Mutating a minibinder against a Lactiplantibacillus garii protein

The target is the AMP-binding enzyme C-terminal domain-containing protein from Lactiplantibacillus garii.

Target sequence: MSAYVIERELLRHPHIQEAAAVGLKDHRLGEIIGAFIVATPGNTGLTLTMIKNFLAARGVAKKFWPEKIKIVAQLPRTSSGKVKKHQLVLAAQTDSPIISHDHAGHDSGWGVTMEA

Starting binder sequence: SPEEEEEEEEEEDEEELRYLRDLIEIYMEKLRAYRRAGMRSEFARESYAFTLVRYRQLMRRYRRVRRRLRARRAQ

Folding the sequences together gives this model.
Amino acid sequence: MSAYVIERELLRHPHIQEAAAVGLKDHRLGEIIGAFIVATPGNTGLTLTMIKNFLAARGVAKKFWPEKIKIVAQLPRTSSGKVKKHQLVLAAQTDSPIISHDHAGHDSGWGVTMEA
Amino acid sequence: SPEEEEEEEEEEDEEELRYLRDLIEIYMEKLRAYRRAGMRSEFARESYAFTLVRYRQLMRRYRRVRRRLRARRAQ
Repeated sequence: MSAYVIERELLRHPHIQEAAAVGLKDHRLGEIIGAFIVATPGNTGLTLTMIKNFLAARGVAKKFWPEKIKIVAQLPRTSSGKVKKHQLVLAAQTDSPIISHDHAGHDSGWGVTMEA
Repeated sequence: SPEEEEEEEEEEDEEELRYLRDLIEIYMEKLRAYRRAGMRSEFARESYAFTLVRYRQLMRRYRRVRRRLRARRAQ
């Protein structure tokens, strides 16, 4: 699966400034897609349900859909602008037990906001 | 084999260029949309500035990959 398909589609969302998709281990499904999203200011209430509805409306095949999203302040990048995806996978695997209040609008599957 | 490896690298560069073109077009549309909306709030101005930084980074990356692909084809 190419992560760029879902990243490109997510970026078409008017409230998404950046998106990085990674494969994550899942005890039920083996490997799932997790998406780290930088939202536009004032729009951090994006939820997984909202993202899935957007992808459905665009006709994106379900195999590209993320099973988890995380709204983050920024993505870790090299000086050339490439996202350091290994850091995202590591952060997801060491996920903090602190749950943000994204349940009201952030149906994310994680509880930790990535620090900038 | 070296020949298979070179073919794979060239194909990867071509795929990356197509991906980067798509992203650049999306970011250009975002920049145009911000301009049309007038950027009246601090949030809108911050969004525009951020998007412009990302656009410039994508352009630099695109040029770098294009140079690499051009160098492979010259070999």

All structures and binding effects here are model predictions, so experiments might show something different.

1. What does L23M do in the binder's first helix? Prediction: binding is about the same as for the starting design, which remains the running best. Leu23 only grazes the target's Arg8 and Leu11, while the longer, more flexible methionine settles against both. That closer fit brings no apparent advantage.

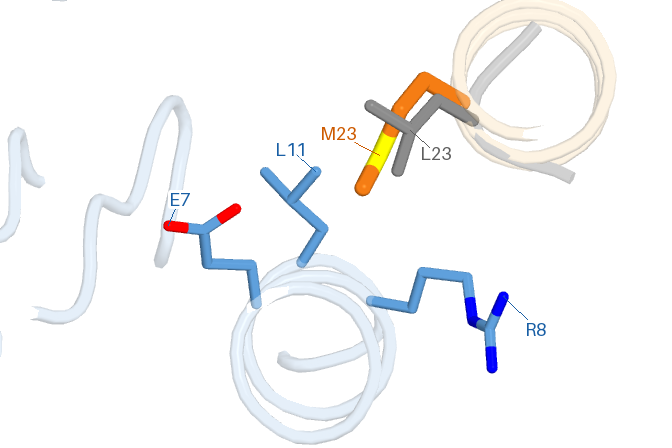
L23M beside the target's Glu7, Arg8 and Leu11, with the old side chain in gray, the new one in orange and target residues in blue. The close-ups each come from a single predicted structure, whose polar contacts are dashed; a bond that most other predictions lack is treated as absent in the text.

2. How does F50L, in the second helix, compare with the starting design? Prediction: the variant binds much more tightly and becomes the running best. Phe50 lies against the target's Gln17 and Glu18. Leucine keeps Gln17 but trades Glu18 for Pro41. A compact aliphatic side chain probably fits here more easily than a rigid aromatic ring, and proline offers it a better nonpolar partner than a charged glutamate does.

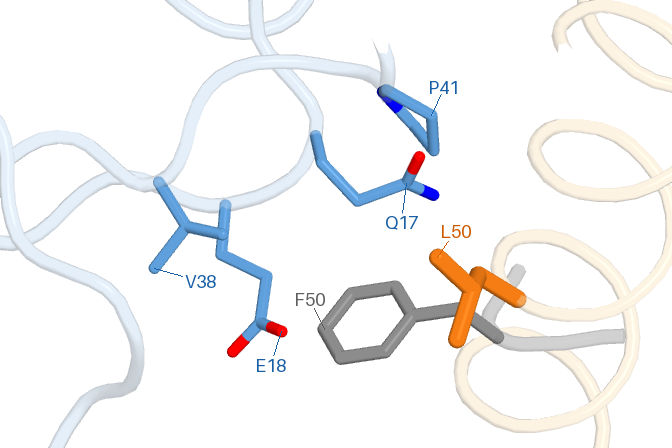
F50L with the target's Gln17, Glu18, Val38 and Pro41.

3. With F50L in place, what happens when R61L removes a charge from the second helix? Prediction: affinity hardly moves, and the mutation is not kept. Arg61 rests against the target's Lys82, and leucine does the same. Lysine has a hydrocarbon stem that either side chain could lean on, which may explain the tolerance.

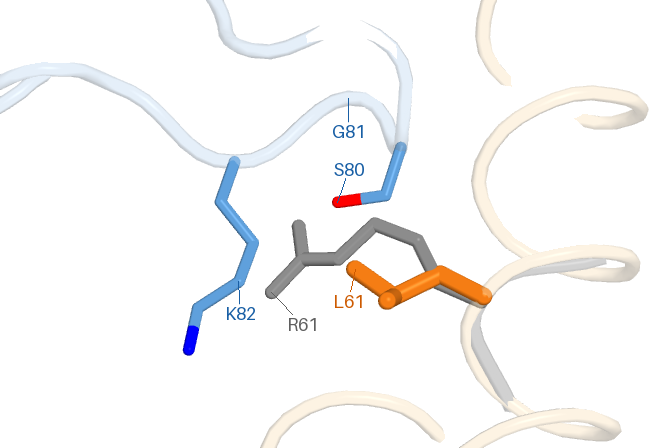
R61L near the target's Ser80, Gly81 and Lys82.

4. What comes of Q57Y, one helical turn earlier? Prediction: the variant binds more weakly than the running best and is dropped. Gln57 makes only glancing contact with the target's loop residue Ser80, and tyrosine finds no lasting partner on the target. The ring may be awkward to accommodate beside this loop, though such a faint lost contact does not explain the result by itself.

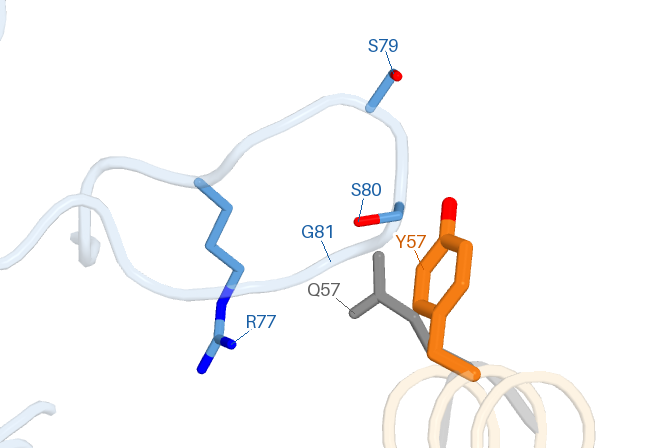
Q57Y with the target's Arg77, Ser79, Ser80 and Gly81.

5. How does the design respond to F43D, which swaps a ring for an acid in the second helix? Prediction: binding stays roughly level, so Phe43 remains. The phenylalanine covers Pro41 and Gly42 in a target loop, whereas the short aspartate reaches only Pro41. Elsewhere, the binder's Glu15 loses touch with the target's Met1. Neither lost contact appears to contribute much.

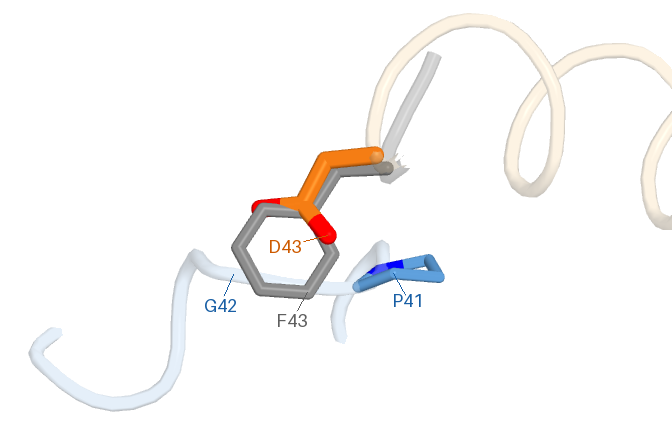
F43D beside the target's Pro41 and Gly42.

6. What is the effect of I26S in the first helix? Prediction: much weaker binding, and the running best keeps its isoleucine. Ile26 nestles against Arg8, Leu11 and Arg12 on a target helix, where the leucine and the arginine stems offer a nonpolar surface. Serine retains only Leu11. The binder's Tyr27 also loses its hydrogen bond to the backbone of the target's Gln17, although the backbone of the binder's Ser47 gains one to that residue. A small polar side chain probably leaves this patch poorly filled.

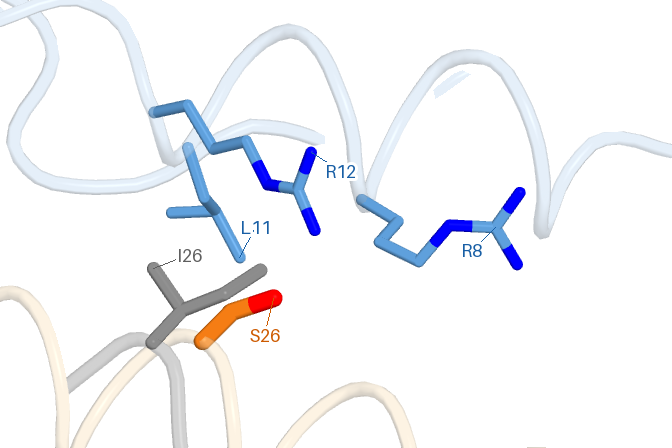
I26S with the target's Arg8, Leu11 and Arg12.

7. Where does Y19I, earlier in the same helix, leave the design? Prediction: this variant binds more weakly, so it is set aside. Tyr19 sits against the target's Tyr4 and hydrogen bonds to its Glu7. Isoleucine keeps the Tyr4 contact but has no hydroxyl to offer Glu7. Other binder residues adjust too: Leu23 gains contact with Tyr4 and Lys30 with Leu11, while Glu15 loses Met1 and Tyr4. The missing hydrogen bond is a plausible cause, though these shifts may contribute.

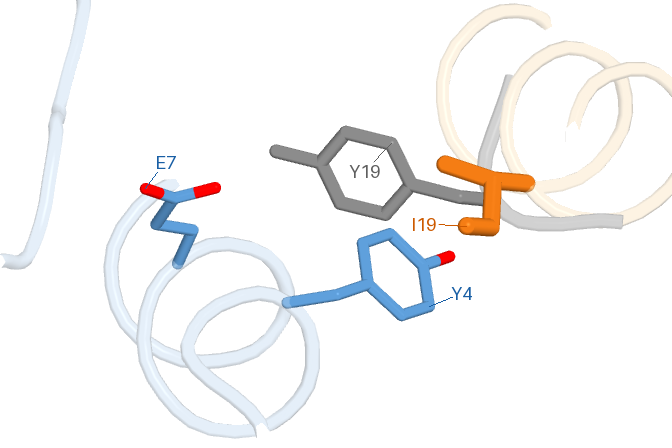
Y19I next to the target's Tyr4 and Glu7.

8. What does F43Y do by adding a hydroxyl to the ring at position 43? Prediction: binding is essentially unchanged, and the running best stands. Tyrosine lies over the target's Pro41 and Gly42 just as phenylalanine does, and its hydroxyl picks up no hydrogen bond to the target.

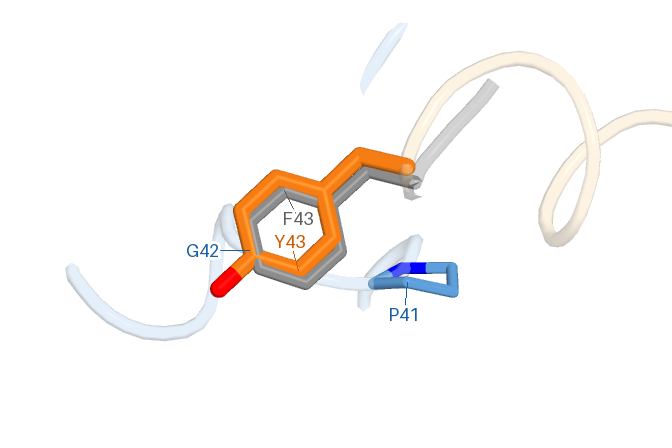
F43Y with the target's Pro41 and Gly42.

9. How does F43N, a small neutral amide at the same site, fare? Prediction: it roughly matches the running best and is not adopted. Like aspartate, asparagine keeps the target's Pro41 and gives up Gly42. In the other helix, the binder's Tyr19 gains contact with the target's Arg8. Covering Gly42 again looks optional.

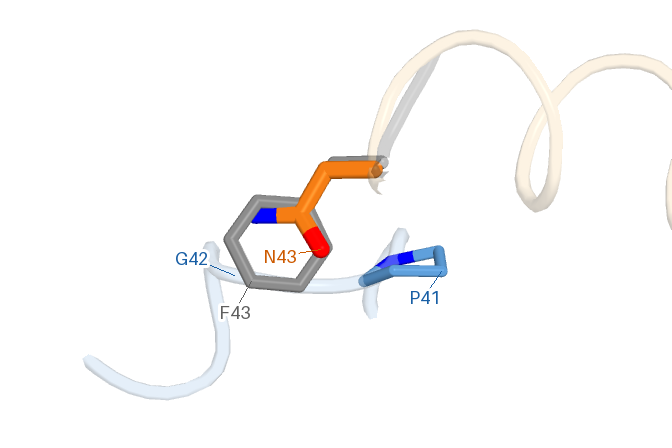
F43N near the target's Pro41 and Gly42.

10. What about the flexible, nonpolar side chain introduced by F43M? Prediction: affinity is similar, and Phe43 stays. Methionine merely brushes the target's Pro41 and Gly42, where the ring makes fuller contact. Since even this loosening has no clear cost, the side chain at 43 probably supplies little of the predicted binding strength.

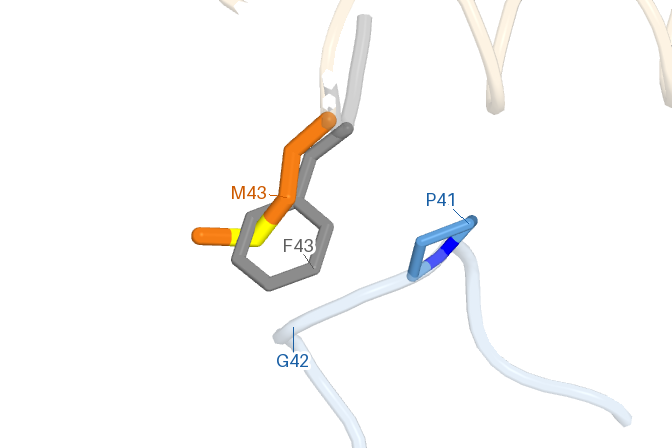
F43M alongside the target's Pro41 and Gly42.

11. What follows when E46A shortens a side chain in the second helix? Prediction: the variant binds about as tightly as the running best, which is retained. Glutamate and alanine both touch the target's Pro41. Proline has no charge to pair with, so the contact probably needs only the part of the side chain nearest the backbone.

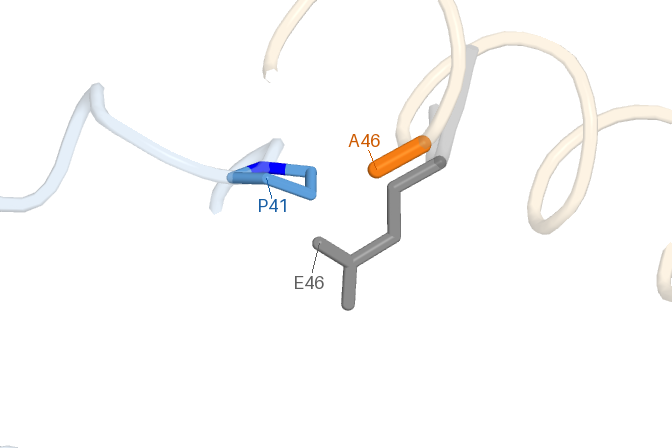
E46A with the target's Pro41.

12. How does E15Q, which neutralizes an acid in the first helix, affect binding? Prediction: there is no clear change, and the mutation is left out. Glu15 lies against the target's Met1 and Tyr4, while the similarly sized glutamine touches only Met1. Neither the charge nor the Tyr4 contact seems essential at this position.

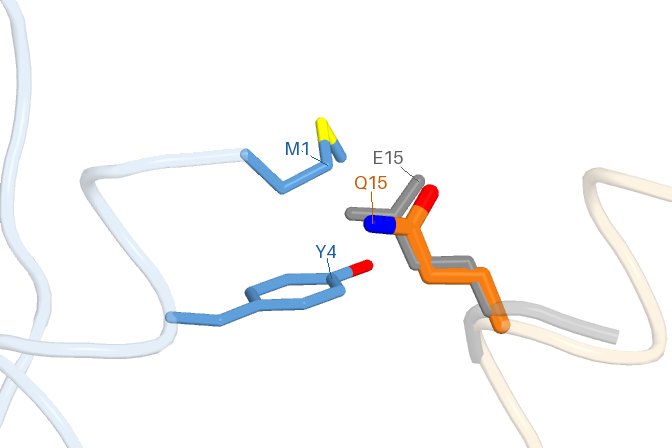
E15Q beside the target's Met1 and Tyr4.

13. What does R54N do in the second helix? Prediction: the variant binds more tightly, making F50L/R54N the running best. Arg54 leans on the target's Glu18 and Arg77, which puts its positive charge close to that of Arg77. The shorter, neutral asparagine instead hydrogen bonds to Gln17 and Glu18 on a target strand. The binder's Lys30 also gains contact with the target's Leu11. Relief of charge repulsion and the new hydrogen bonds may both help, and this variant cannot separate them.

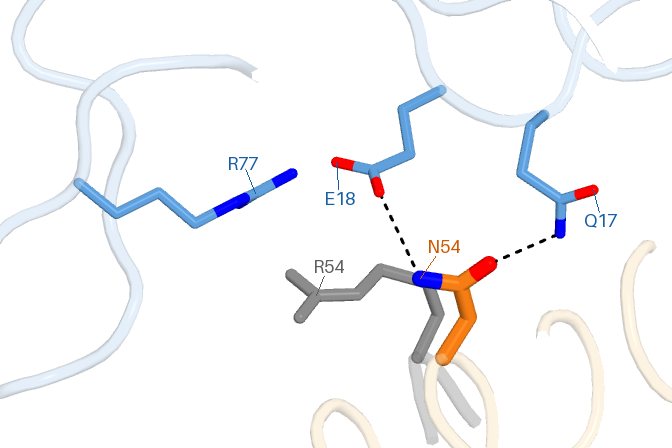
R54N with the target's Gln17, Glu18 and Arg77.

14. On the F50L/R54N background, what is the result of F43L? Prediction: binding is comparable, and the running best is unchanged. Leucine holds on to the target's Pro41 but lacks phenylalanine's contact with Gly42. The swap that matters so much at position 50 makes little difference here, so its value evidently depends on the surroundings.

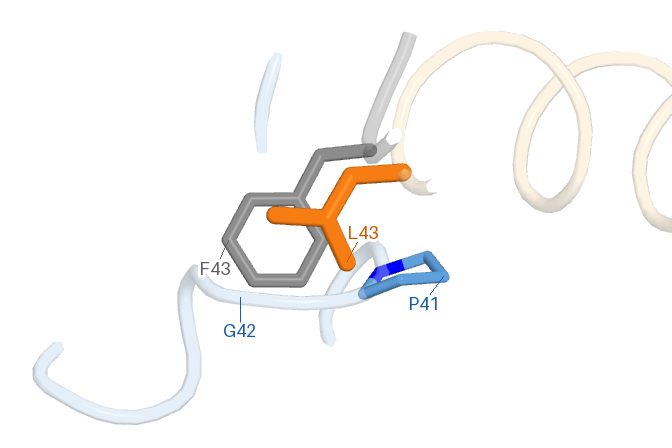
F43L near the target's Pro41 and Gly42.

15. What happens with I26R, which puts a long, charged side chain in the first helix? Prediction: the variant binds far more weakly and is discarded. Ile26 fits against the target's Arg8, Leu11 and Arg12, but with arginine the complex has no reliable predicted arrangement, so new contacts cannot be assigned. Bulk and repulsion from the target's arginines are plausible problems. Together with I26S, this suggests that the site needs a medium-sized nonpolar side chain.

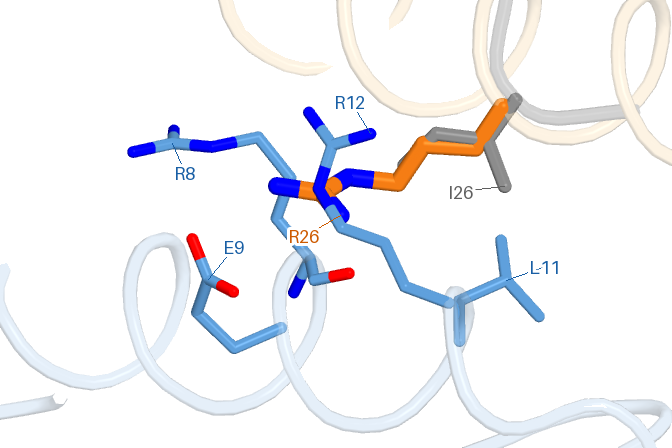
I26R laid onto the earlier design's pose, with the target's Arg8, Glu9, Leu11 and Arg12.

16. How does R61L behave now that Asn54 is present? Prediction: once again affinity is about level, and Arg61 is retained. In this background, the arginine touches the target's Lys82 and sits near the positive charges of both Lys82 and Arg77. Leucine keeps the contact without the charge. The binder's Glu16 gains a salt bridge to Lys82, while its Arg64 loses a hydrogen bond to the backbone of the target's Ser80. These changes may offset one another, so removing a like charge does not guarantee a gain.

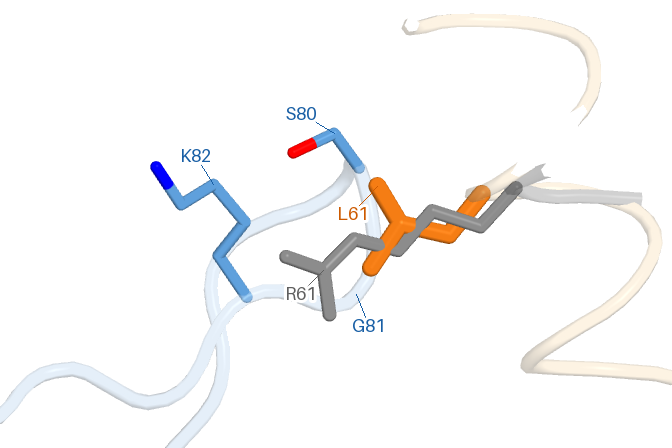
R61L with the target's Ser80, Gly81 and Lys82.

17. What does Y62F change by removing a hydroxyl from the second helix? Prediction: binding is much the same, and the mutation is not carried forward. Neither tyrosine nor phenylalanine makes persistent contact with the target, so the hydroxyl has no evident role at the interface.

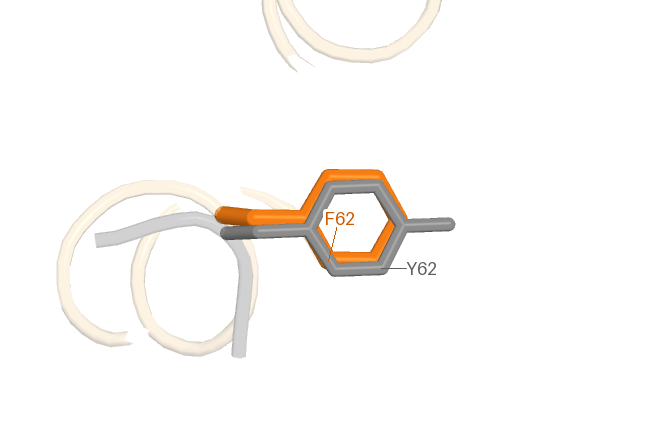
Y62F, with no target residue close enough to be drawn.

18. And how does E46A fare when added to F50L/R54N? Prediction: it binds neither more tightly nor more weakly to any clear degree, so Glu46 stays. As before, alanine preserves glutamate's contact with the target's Pro41. The carboxylate appears dispensable in both backgrounds.

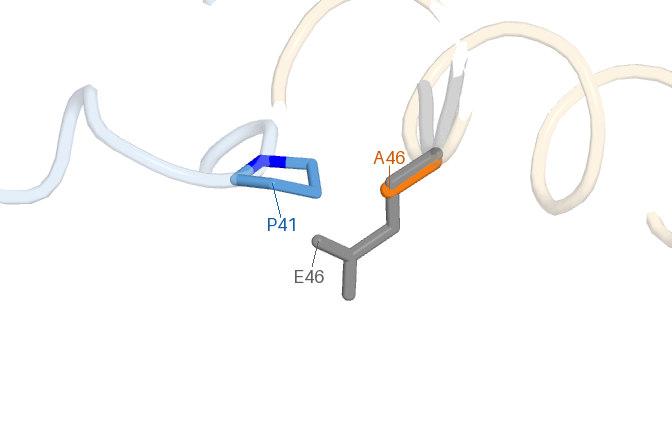
E46A beside the target's Pro41.

The best design overall is F50L/R54N. It is predicted to bind much more tightly than the starting design, and its interface is modelled with confidence.

Final binder sequence: SPEEEEEEEEEEDEEELRYLRDLIEIYMEKLRAYRRAGMRSEFARESYALTLVNYRQLMRRYRRVRRRLRARRAQ

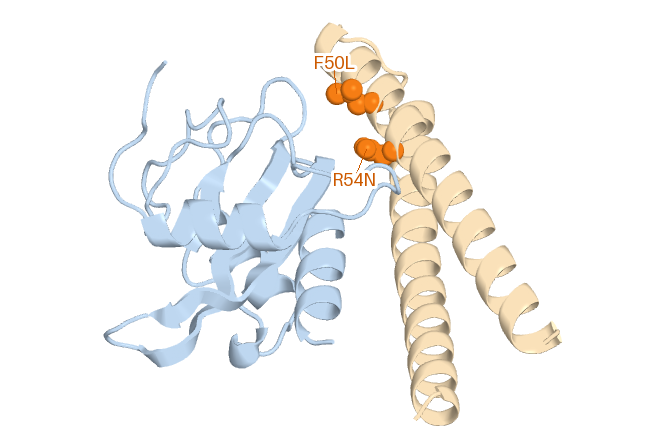
The whole final complex, with the target in pale blue, the binder in pale orange and the side chains changed by F50L/R54N as orange spheres.

So what does this target want from a binder? In the first helix, the predictions favor a medium-sized nonpolar residue such as Ile26 against the target's Arg8, Leu11 and Arg12. They also favor Tyr19, which can both meet the target's Tyr4 and hydrogen bond to Glu7. Around these, the binder's Asp22 forms a salt bridge with Arg8, its Tyr27 hydrogen bonds to the backbone of Gln17, and its Lys30 to the backbone of Leu11, His13 and Ile16. Those residues are never mutated, so their importance is inferred from the structure alone.

In the second helix, the predictions favor a compact aliphatic residue at 50, against the target's Pro41, and a short, neutral amide at 54 that hydrogen bonds to Gln17 and Glu18. Binder position 43 accepts varied chemistry, and 15, 23, 46, 61 and 62 tolerate the substitutions tried. The choices to avoid, by these predictions, are serine or arginine at 26, isoleucine at 19, tyrosine at 57, and a return to phenylalanine at 50 or to arginine at 54, beside the target's Arg77.